Scientist: The target is an MmcQ/YjbR family DNA-binding protein from Chitinophagaceae.

Target sequence: MELEVLRNACLVLKGAQEEIKWEHDLAYTIGGKMFCVTSIEGPHSFSCKVPDERFEELTQVPGIEPAPYLARAKWVLVTPECNWKTSQKLDLARESYRLVGAKLTKKQKTELGLL

Starting binder: SVEETLDIILNGPYTGDELEYMVGGFLDRVVASIIKKNPGLKPLAMSFKKEMDALLAEYSIMAESKDPKVRRRGRELLAITYLLIVAFSRKYN

All structures and outcomes here are computed, not measured by experiment.

The first trial is Ile61→Thr, in the binder's third helix, where the isoleucine rests against target Arg72. Would it tighten or loosen the predicted grip?

Colleague: Loosen it, so the starting design remains our reference, the best so far. Threonine hardly reaches Arg72, and binder Asp17 loses its salt bridge to that arginine. The larger, nonpolar isoleucine probably supports the arginine's long side chain better.

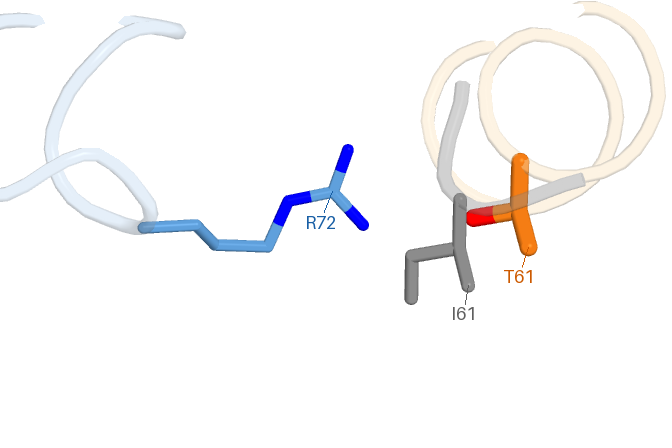
Ile61→Thr beside target Arg72, with the old side chain gray, the new one orange and the target blue. Only one of the repeated predictions is pictured each time, with dashes for its possible hydrogen bonds; the text goes by what most predictions agree on, which may be fewer bonds.

Scientist: Next come Glu18→Leu and Met22→Leu in helix 2, with Lys49→Phe in helix 3. Glu18 grazes target Trp22, Lys33 and Met34, Met22 lies against Trp22, and Lys49 hydrogen-bonds to target Tyr69. Is this version predicted to be a better binder?

Colleague: No, a far poorer one, and the reference stands. No reliable bound arrangement emerges, so there are no new contacts to read, and the three changes share the suspicion.

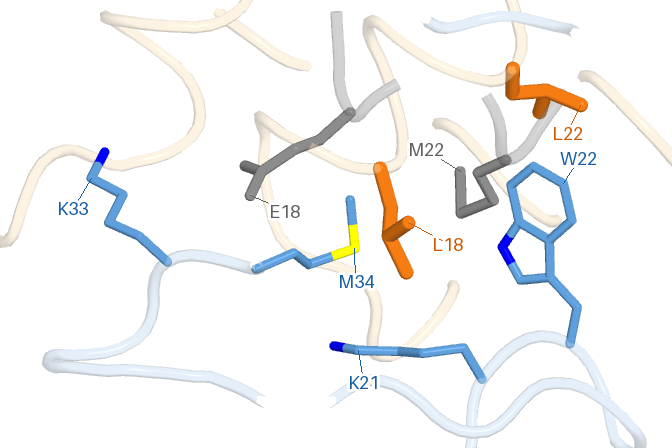
Glu18→Leu and Met22→Leu near target Lys21, Trp22, Lys33 and Met34.

Scientist: Take Tyr14→Glu in a loop, Ser60→Ala in helix 3 and Leu84→Glu in helix 4. Tyr14 leans on target Trp22, Ser60 hydrogen-bonds to target Arg72, and Leu84 has no lasting target contact. Would the design bind any differently?

Colleague: Yes, more strongly in the prediction, and it becomes the reference. Glu14 only brushes Trp22, Ala60 only brushes Arg72, and Glu84 makes no regular contact. These contacts don't explain the gain.

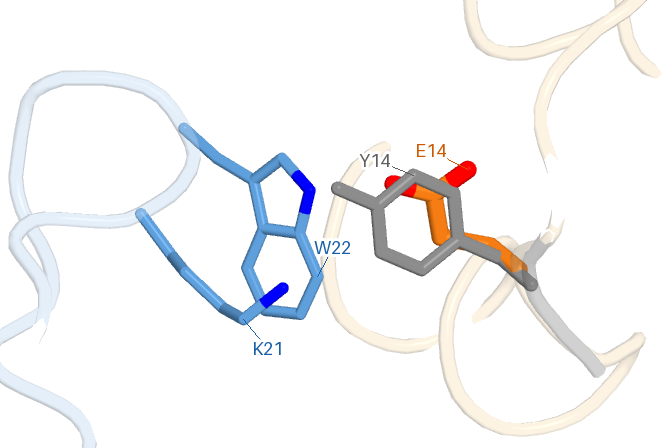
Tyr14→Glu near target Lys21 and Trp22.

Scientist: Ala60→Ser alone puts serine back where alanine skims target Arg72. Would that strengthen the grip?

Colleague: No, predicted binding stays roughly where it was, and Ala60 is kept. Serine now just skims Arg72 too. That suggests the previous gain came from position 14, position 84 or both.

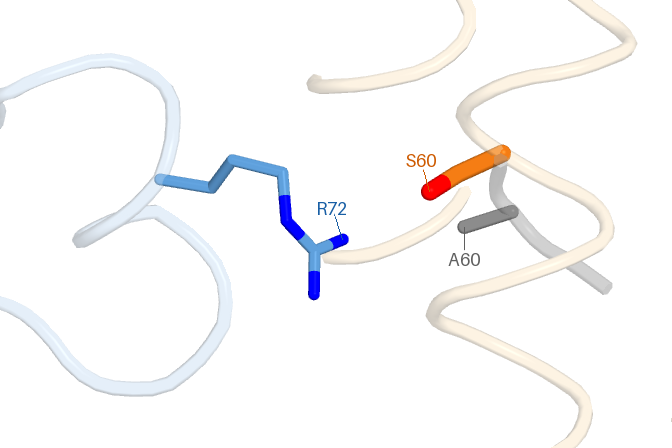
Ala60→Ser beside target Arg72.

Scientist: At the binder's amino terminus, the backbone of Ser1 hydrogen-bonds to target Glu23. How's binding affected by Ser1→Gly?

Colleague: It isn't, really, according to the prediction, so Ser1 stays. Glycine has no persistent contact with the target. A hydrogen bond at a chain end, which is usually mobile, may be worth little.

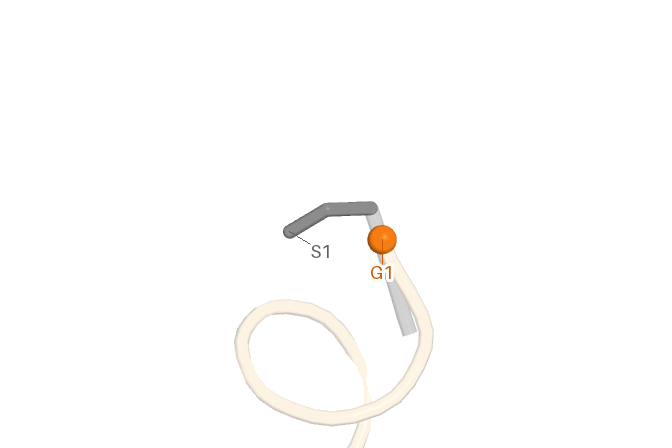
Ser1→Gly, with no target residue near enough to be drawn.

Scientist: In helix 2 of the reference, Glu18 sits against target Trp22 and Leu27 grazes target Tyr69. Would Glu18→Arg with Leu27→Ala tighten or loosen the grip?

Colleague: Loosen it greatly, as modelled, and neither is kept. The binder finds no dependable placement. Arginine may be repelled by the nearby target Lys21 and Lys33, or the small alanine may weaken the binder's own packing. This trial can't separate the two.

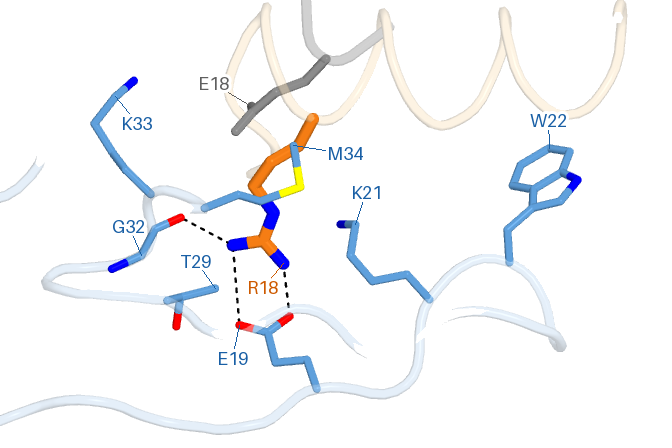
Glu18→Arg among target residues including Lys21, Trp22, Lys33 and Met34.

Scientist: Now Arg29→Val, in helix 2, comes with Ala60→Thr. Arg29 lies against target His24, while Ala60 hardly meets target Arg72. Is that a better binder than the reference?

Colleague: No, it's predicted to be much poorer, so both are dropped. The complex is too uncertain to show new contacts. Valine and threonine branch close to the backbone, which suits helices less well, and valine might fall short of His24.

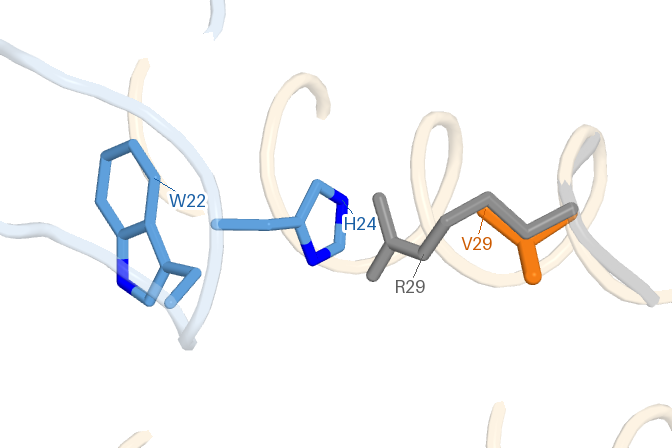
Arg29→Val near target Trp22 and His24.

Scientist: Asp17, in helix 2, forms a salt bridge with target Arg72, and Glu84 has no stable target partner. Would Asp17→Ala with Glu84→Leu leave the design binding any differently?

Colleague: Yes, it's expected to bind more strongly, and both carry forward in a new reference. Ala17 lightly touches target Tyr69, Leu70, Arg72 and Ala73. Binder Glu14 gains a salt bridge to target Lys21, binder Glu18 hydrogen-bonds to the backbone of target Met34, and binder Glu4 no longer sits near the like-charged target Glu23. Giving up one bridge may let the binder settle better elsewhere, though neither change is tested alone.

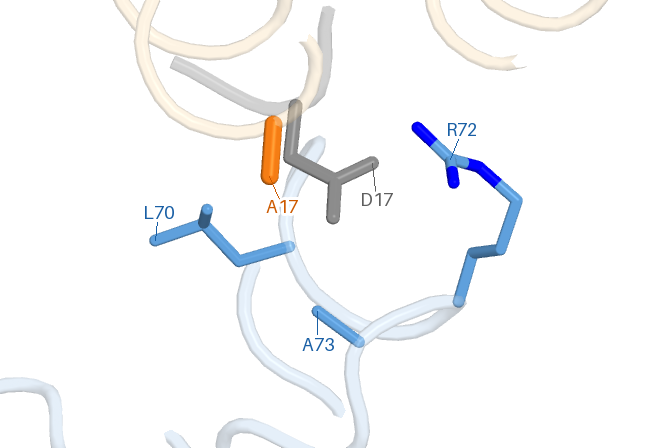
Asp17→Ala beside target Leu70, Arg72 and Ala73.

Scientist: Thr15, in the loop before helix 2, rests on target Lys33. Would Thr15→Asp strengthen the grip?

Colleague: Yes, it strengthens predicted binding, and this becomes the reference. Asp15 and binder Glu18 both form salt bridges with Lys33. Two carboxylates around that positive charge seem to outweigh the losses: Glu18's packing against target Trp22, and a hydrogen bond from the backbone of binder Gly24 to target Tyr69.

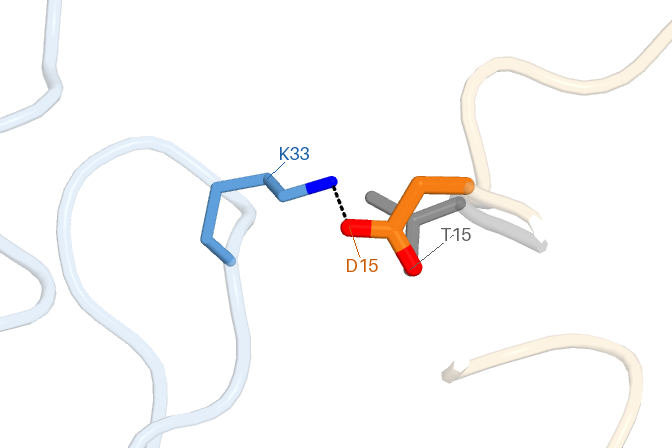
Thr15→Asp beside target Lys33.

Scientist: So Glu18 now pairs with target Lys33, and it both touches target Met34 and hydrogen-bonds to its backbone. How's binding affected by Glu18→Asn?

Colleague: Very negatively, in the prediction, so Glu18 stays. Asparagine still touches Met34 but makes neither polar link. Binder Asp15 loses its bridge to Lys33 as well, and binder Tyr21 trades contact with Met34 for target Tyr69. Glutamate's charge and reach probably hold this whole cluster together.

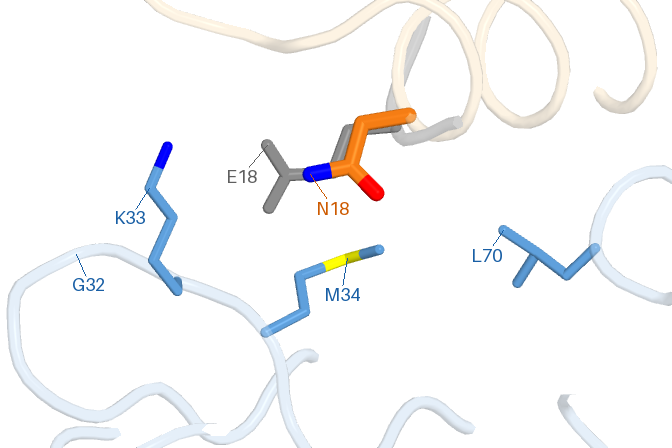
Glu18→Asn with target Gly32, Lys33, Met34 and Leu70.

Scientist: Asp15 bridges to target Lys33, and Ala60 sits just within reach of target Arg72. Would Asp15→Glu with Ala60→Glu tighten or loosen the hold?

Colleague: Loosen it sharply, by the computation, and the reference is unchanged. Glu15 keeps the bridge and Glu60 lies against Arg72 without forming one. Binder Glu18 switches from Lys33 to target Lys21, which binder Glu14 loses, while binder Leu56 replaces Asp53 in packing against target Tyr69. The longer acid at 15 may upset the charge pairing, but the added bulk at 60 could also be responsible.

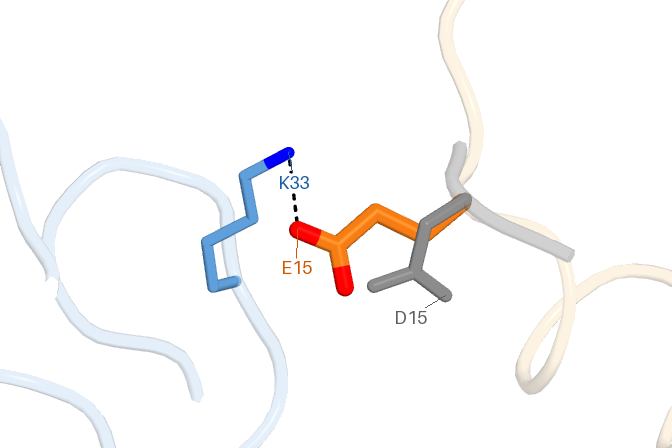
Asp15→Glu beside target Lys33.

Scientist: Consider Glu18→Leu, Glu20→Tyr and Ala60→Tyr. Glu18 holds target Lys33 and Met34. Glu20, also in helix 2, lies on target Tyr69 and bridges to target Arg72, which Ala60 grazes. Does this make a better binder?

Colleague: No, a far poorer one is predicted, and none of them is kept. There is no trustworthy bound structure to inspect. Removing two acids that face positive target residues is a plausible cause, though tyrosine at 60 may contribute.

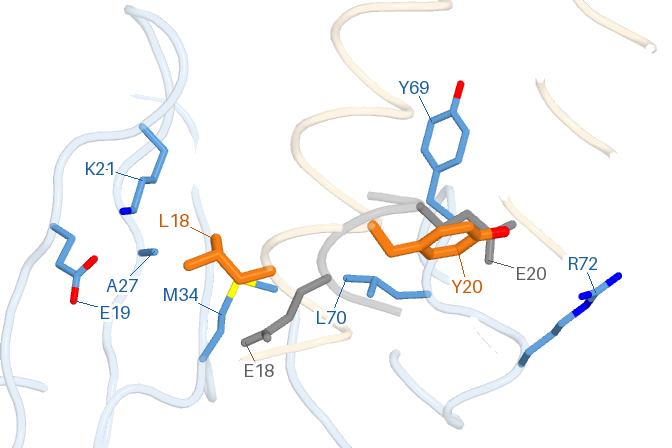
Glu18→Leu and Glu20→Tyr among target residues including Lys21, Met34, Tyr69 and Arg72.

Scientist: Asp28, in helix 2, touches and hydrogen-bonds to target Tyr69, while Lys42, in helix 3, has no consistent target contact. Would Asp28→Asn with Lys42→Glu make the design bind any differently?

Colleague: No, essentially no differently as modelled, so the reference holds. Asn28 stays against Tyr69 without the hydrogen bond, and Glu42 finds no steady partner. That bond looks dispensable, perhaps because binder Lys49 and Asp53 also bond to the tyrosine.

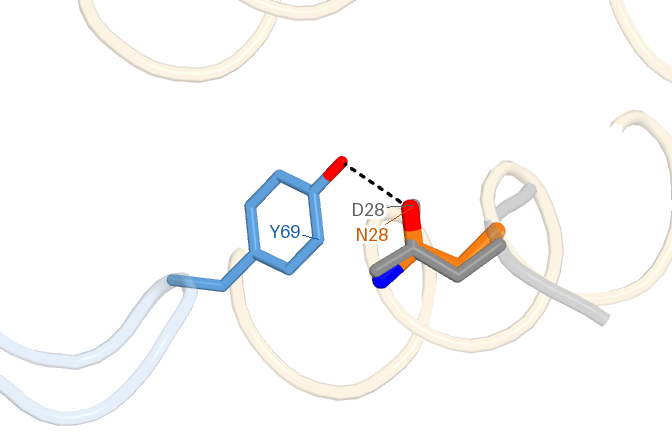
Asp28→Asn beside target Tyr69.

Scientist: Glu20→Val, on its own, replaces the residue that lies on target Tyr69 and pairs with target Arg72. Would it strengthen the grip?

Colleague: No, it greatly weakens the predicted grip, and Glu20 stays. Valine nestles against target Tyr69 and Leu70 but cannot form the bridge, and the binder shifts. Binder residues 14 and 15 gain hydrogen bonds to target Lys33 and Met34 respectively, yet Glu14, Asp15 and Glu18 all lose their salt bridges. The pairing with Arg72 probably helps align the other acids with their lysines.

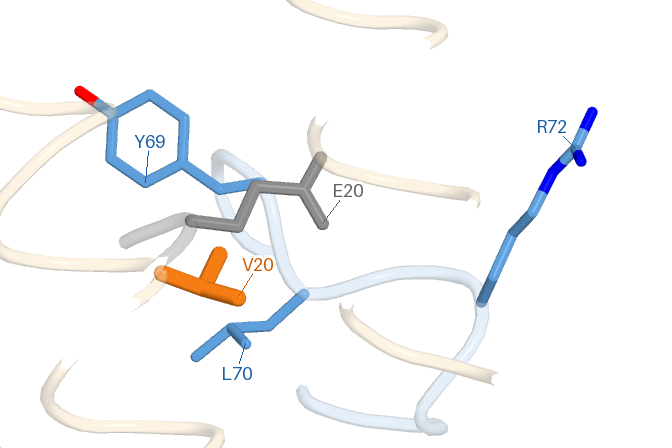
Glu20→Val with target Tyr69, Leu70 and Arg72.

Scientist: Leu56, in helix 3, makes only glancing contact with target Tyr69. How's binding affected by Leu56→Ile?

Colleague: Hardly at all, in the prediction, and Leu56 remains. Isoleucine has no lasting target contact, but there was probably little to lose.

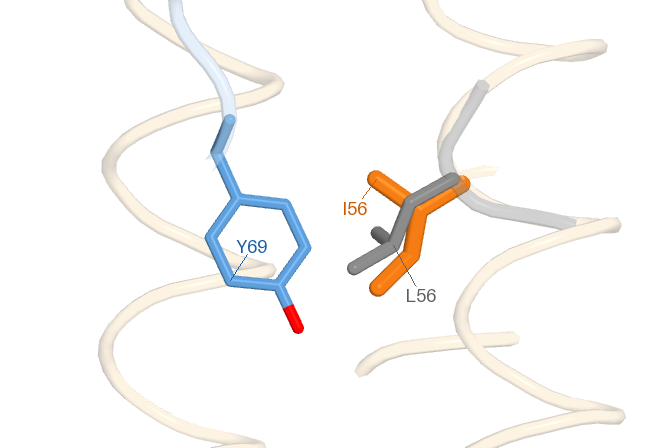
Leu56→Ile near target Tyr69.

Scientist: Next are Glu4→Lys and Ile8→Met in helix 1, with Ala87→Leu in helix 4. Ile8 brushes target Trp22, and the other two have no regular target contact. Would these tighten or loosen the grip?

Colleague: Neither, likely, as the computed binding is about the same, and the reference stays. Met8 settles against Trp22, while Lys4 and Leu87 remain unengaged. The extra packing brings no evident benefit in this combination.

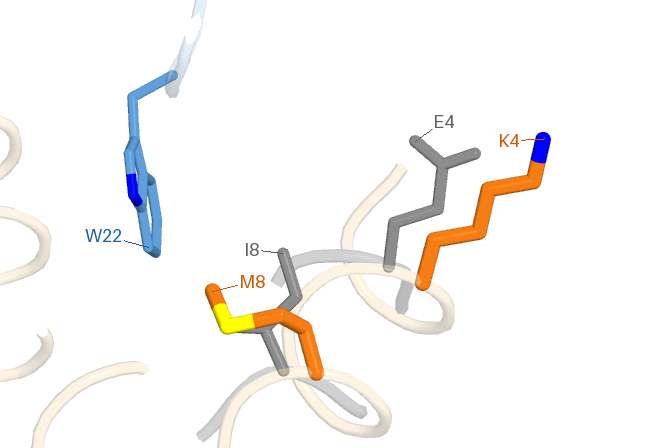
Ile8→Met and Glu4→Lys, with target Trp22.

Scientist: Tyr21, in helix 2, fits against target Trp22, Asp25, Met34, Val37 and Leu70, and hydrogen-bonds to Asp25. Is the Tyr21→Phe version a better binder?

Colleague: No, they're predicted to be on par, so tyrosine is kept. Phenylalanine touches the same residues, although the bond to Asp25 goes, as does binder Glu18's bond to the Met34 backbone. The ring's fit in this largely nonpolar patch seems to matter more than its hydroxyl.

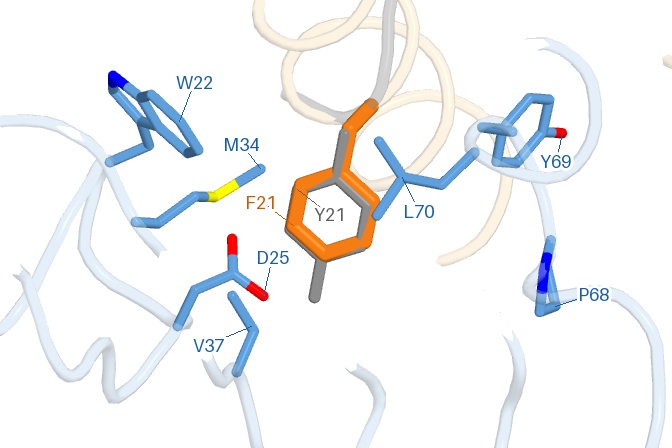
Tyr21→Phe among target residues including Trp22, Asp25, Met34, Val37 and Leu70.

Scientist: Arg29 leans on target His24, and Ala60 scarcely meets target Arg72. Would Arg29→Gln with Ala60→Ile leave the design binding any differently?

Colleague: Yes, more weakly by the prediction, and neither is adopted. Gln29 only grazes His24, Ile60 only grazes Arg72, and binder Ile61 loses its packing against that arginine. Either the reduced His24 contact or a branched neighbour disturbing Ile61 could account for it.

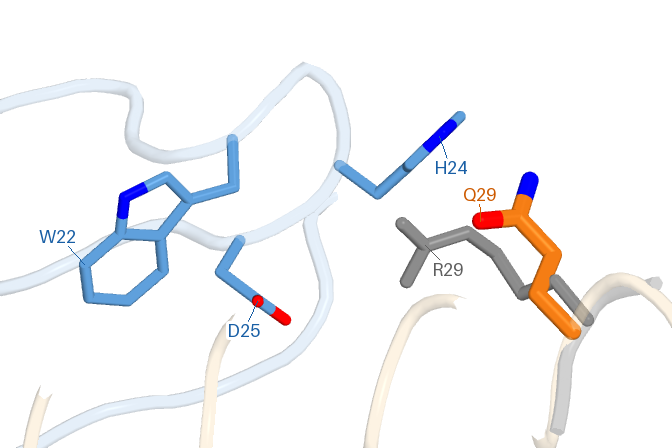
Arg29→Gln near target Trp22, His24 and Asp25.

Scientist: In the binder's loop, Glu14 forms a salt bridge with target Lys21. Would Glu14→Trp strengthen the grip?

Colleague: No, the modelled grip is far weaker, and Glu14 stays. Tryptophan lies against Lys21 but offers no opposite charge. An acid probably suits this spot better than an aromatic ring, which fits the earlier gain when Tyr14 was among the residues replaced.

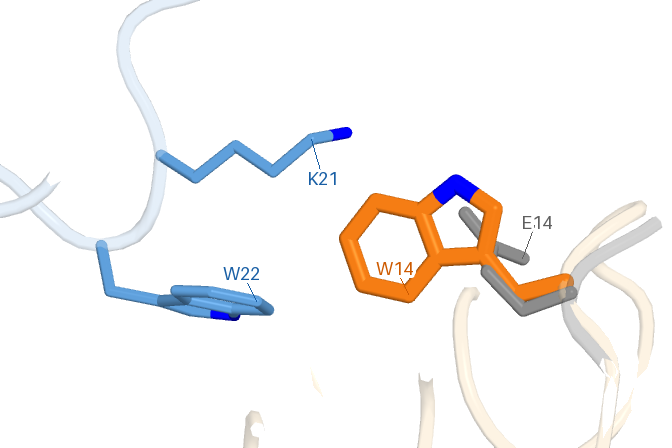
Glu14→Trp beside target Lys21 and Trp22.

Scientist: Which design ranks best overall?

Colleague: The reference that took on Thr15→Asp. It differs from the start by Tyr14→Glu, Thr15→Asp, Asp17→Ala and Ser60→Ala. It is predicted to bind far better than the start, with a confidently modelled interface.

Its sequence: SVEETLDIILNGPEDGAELEYMVGGFLDRVVASIIKKNPGLKPLAMSFKKEMDALLAEYAIMAESKDPKVRRRGRELLAITYLLIVAFSRKYN

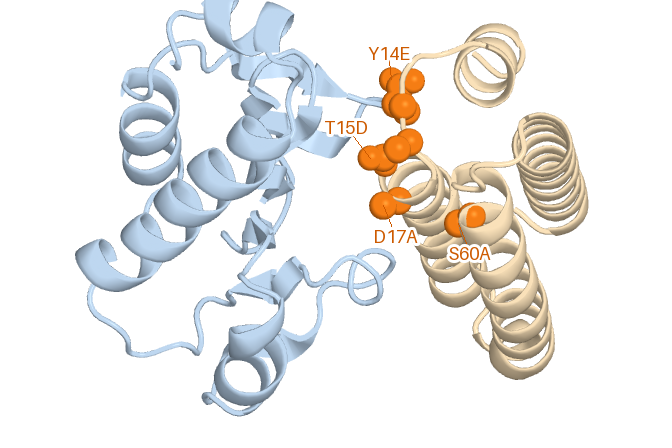
The whole final complex, with the target pale blue, the binder pale orange and the side chains that differ from the start as orange spheres.

Scientist: What does this target want from a binder?

Colleague: The predictions favor well-placed acids facing its positive residues: binder Glu14 at target Lys21, Asp15 and Glu18 at target Lys33, and Glu20 at target Arg72. Binder Glu64 also bridges to Arg72, though no trial tests it. Placement seems to count for more than total charge, since alanine serves well at 17 and 60.

They also favor an aromatic ring at binder position 21, either tyrosine or phenylalanine, against target Trp22, Met34, Val37 and Leu70, and isoleucine over threonine at 61, against Arg72. Binder Met22 on Trp22, Arg29 on target His24, and Lys49 and Asp53 on target Tyr69 complete the interface, though none is changed alone.

The clearest thing to avoid is an uncharged replacement for the glutamate at 14, 18 or 20, as each single change tried sharply weakens predicted binding. Anything larger than serine at 60 also deserves caution: every such variant fares worse, though always alongside other changes.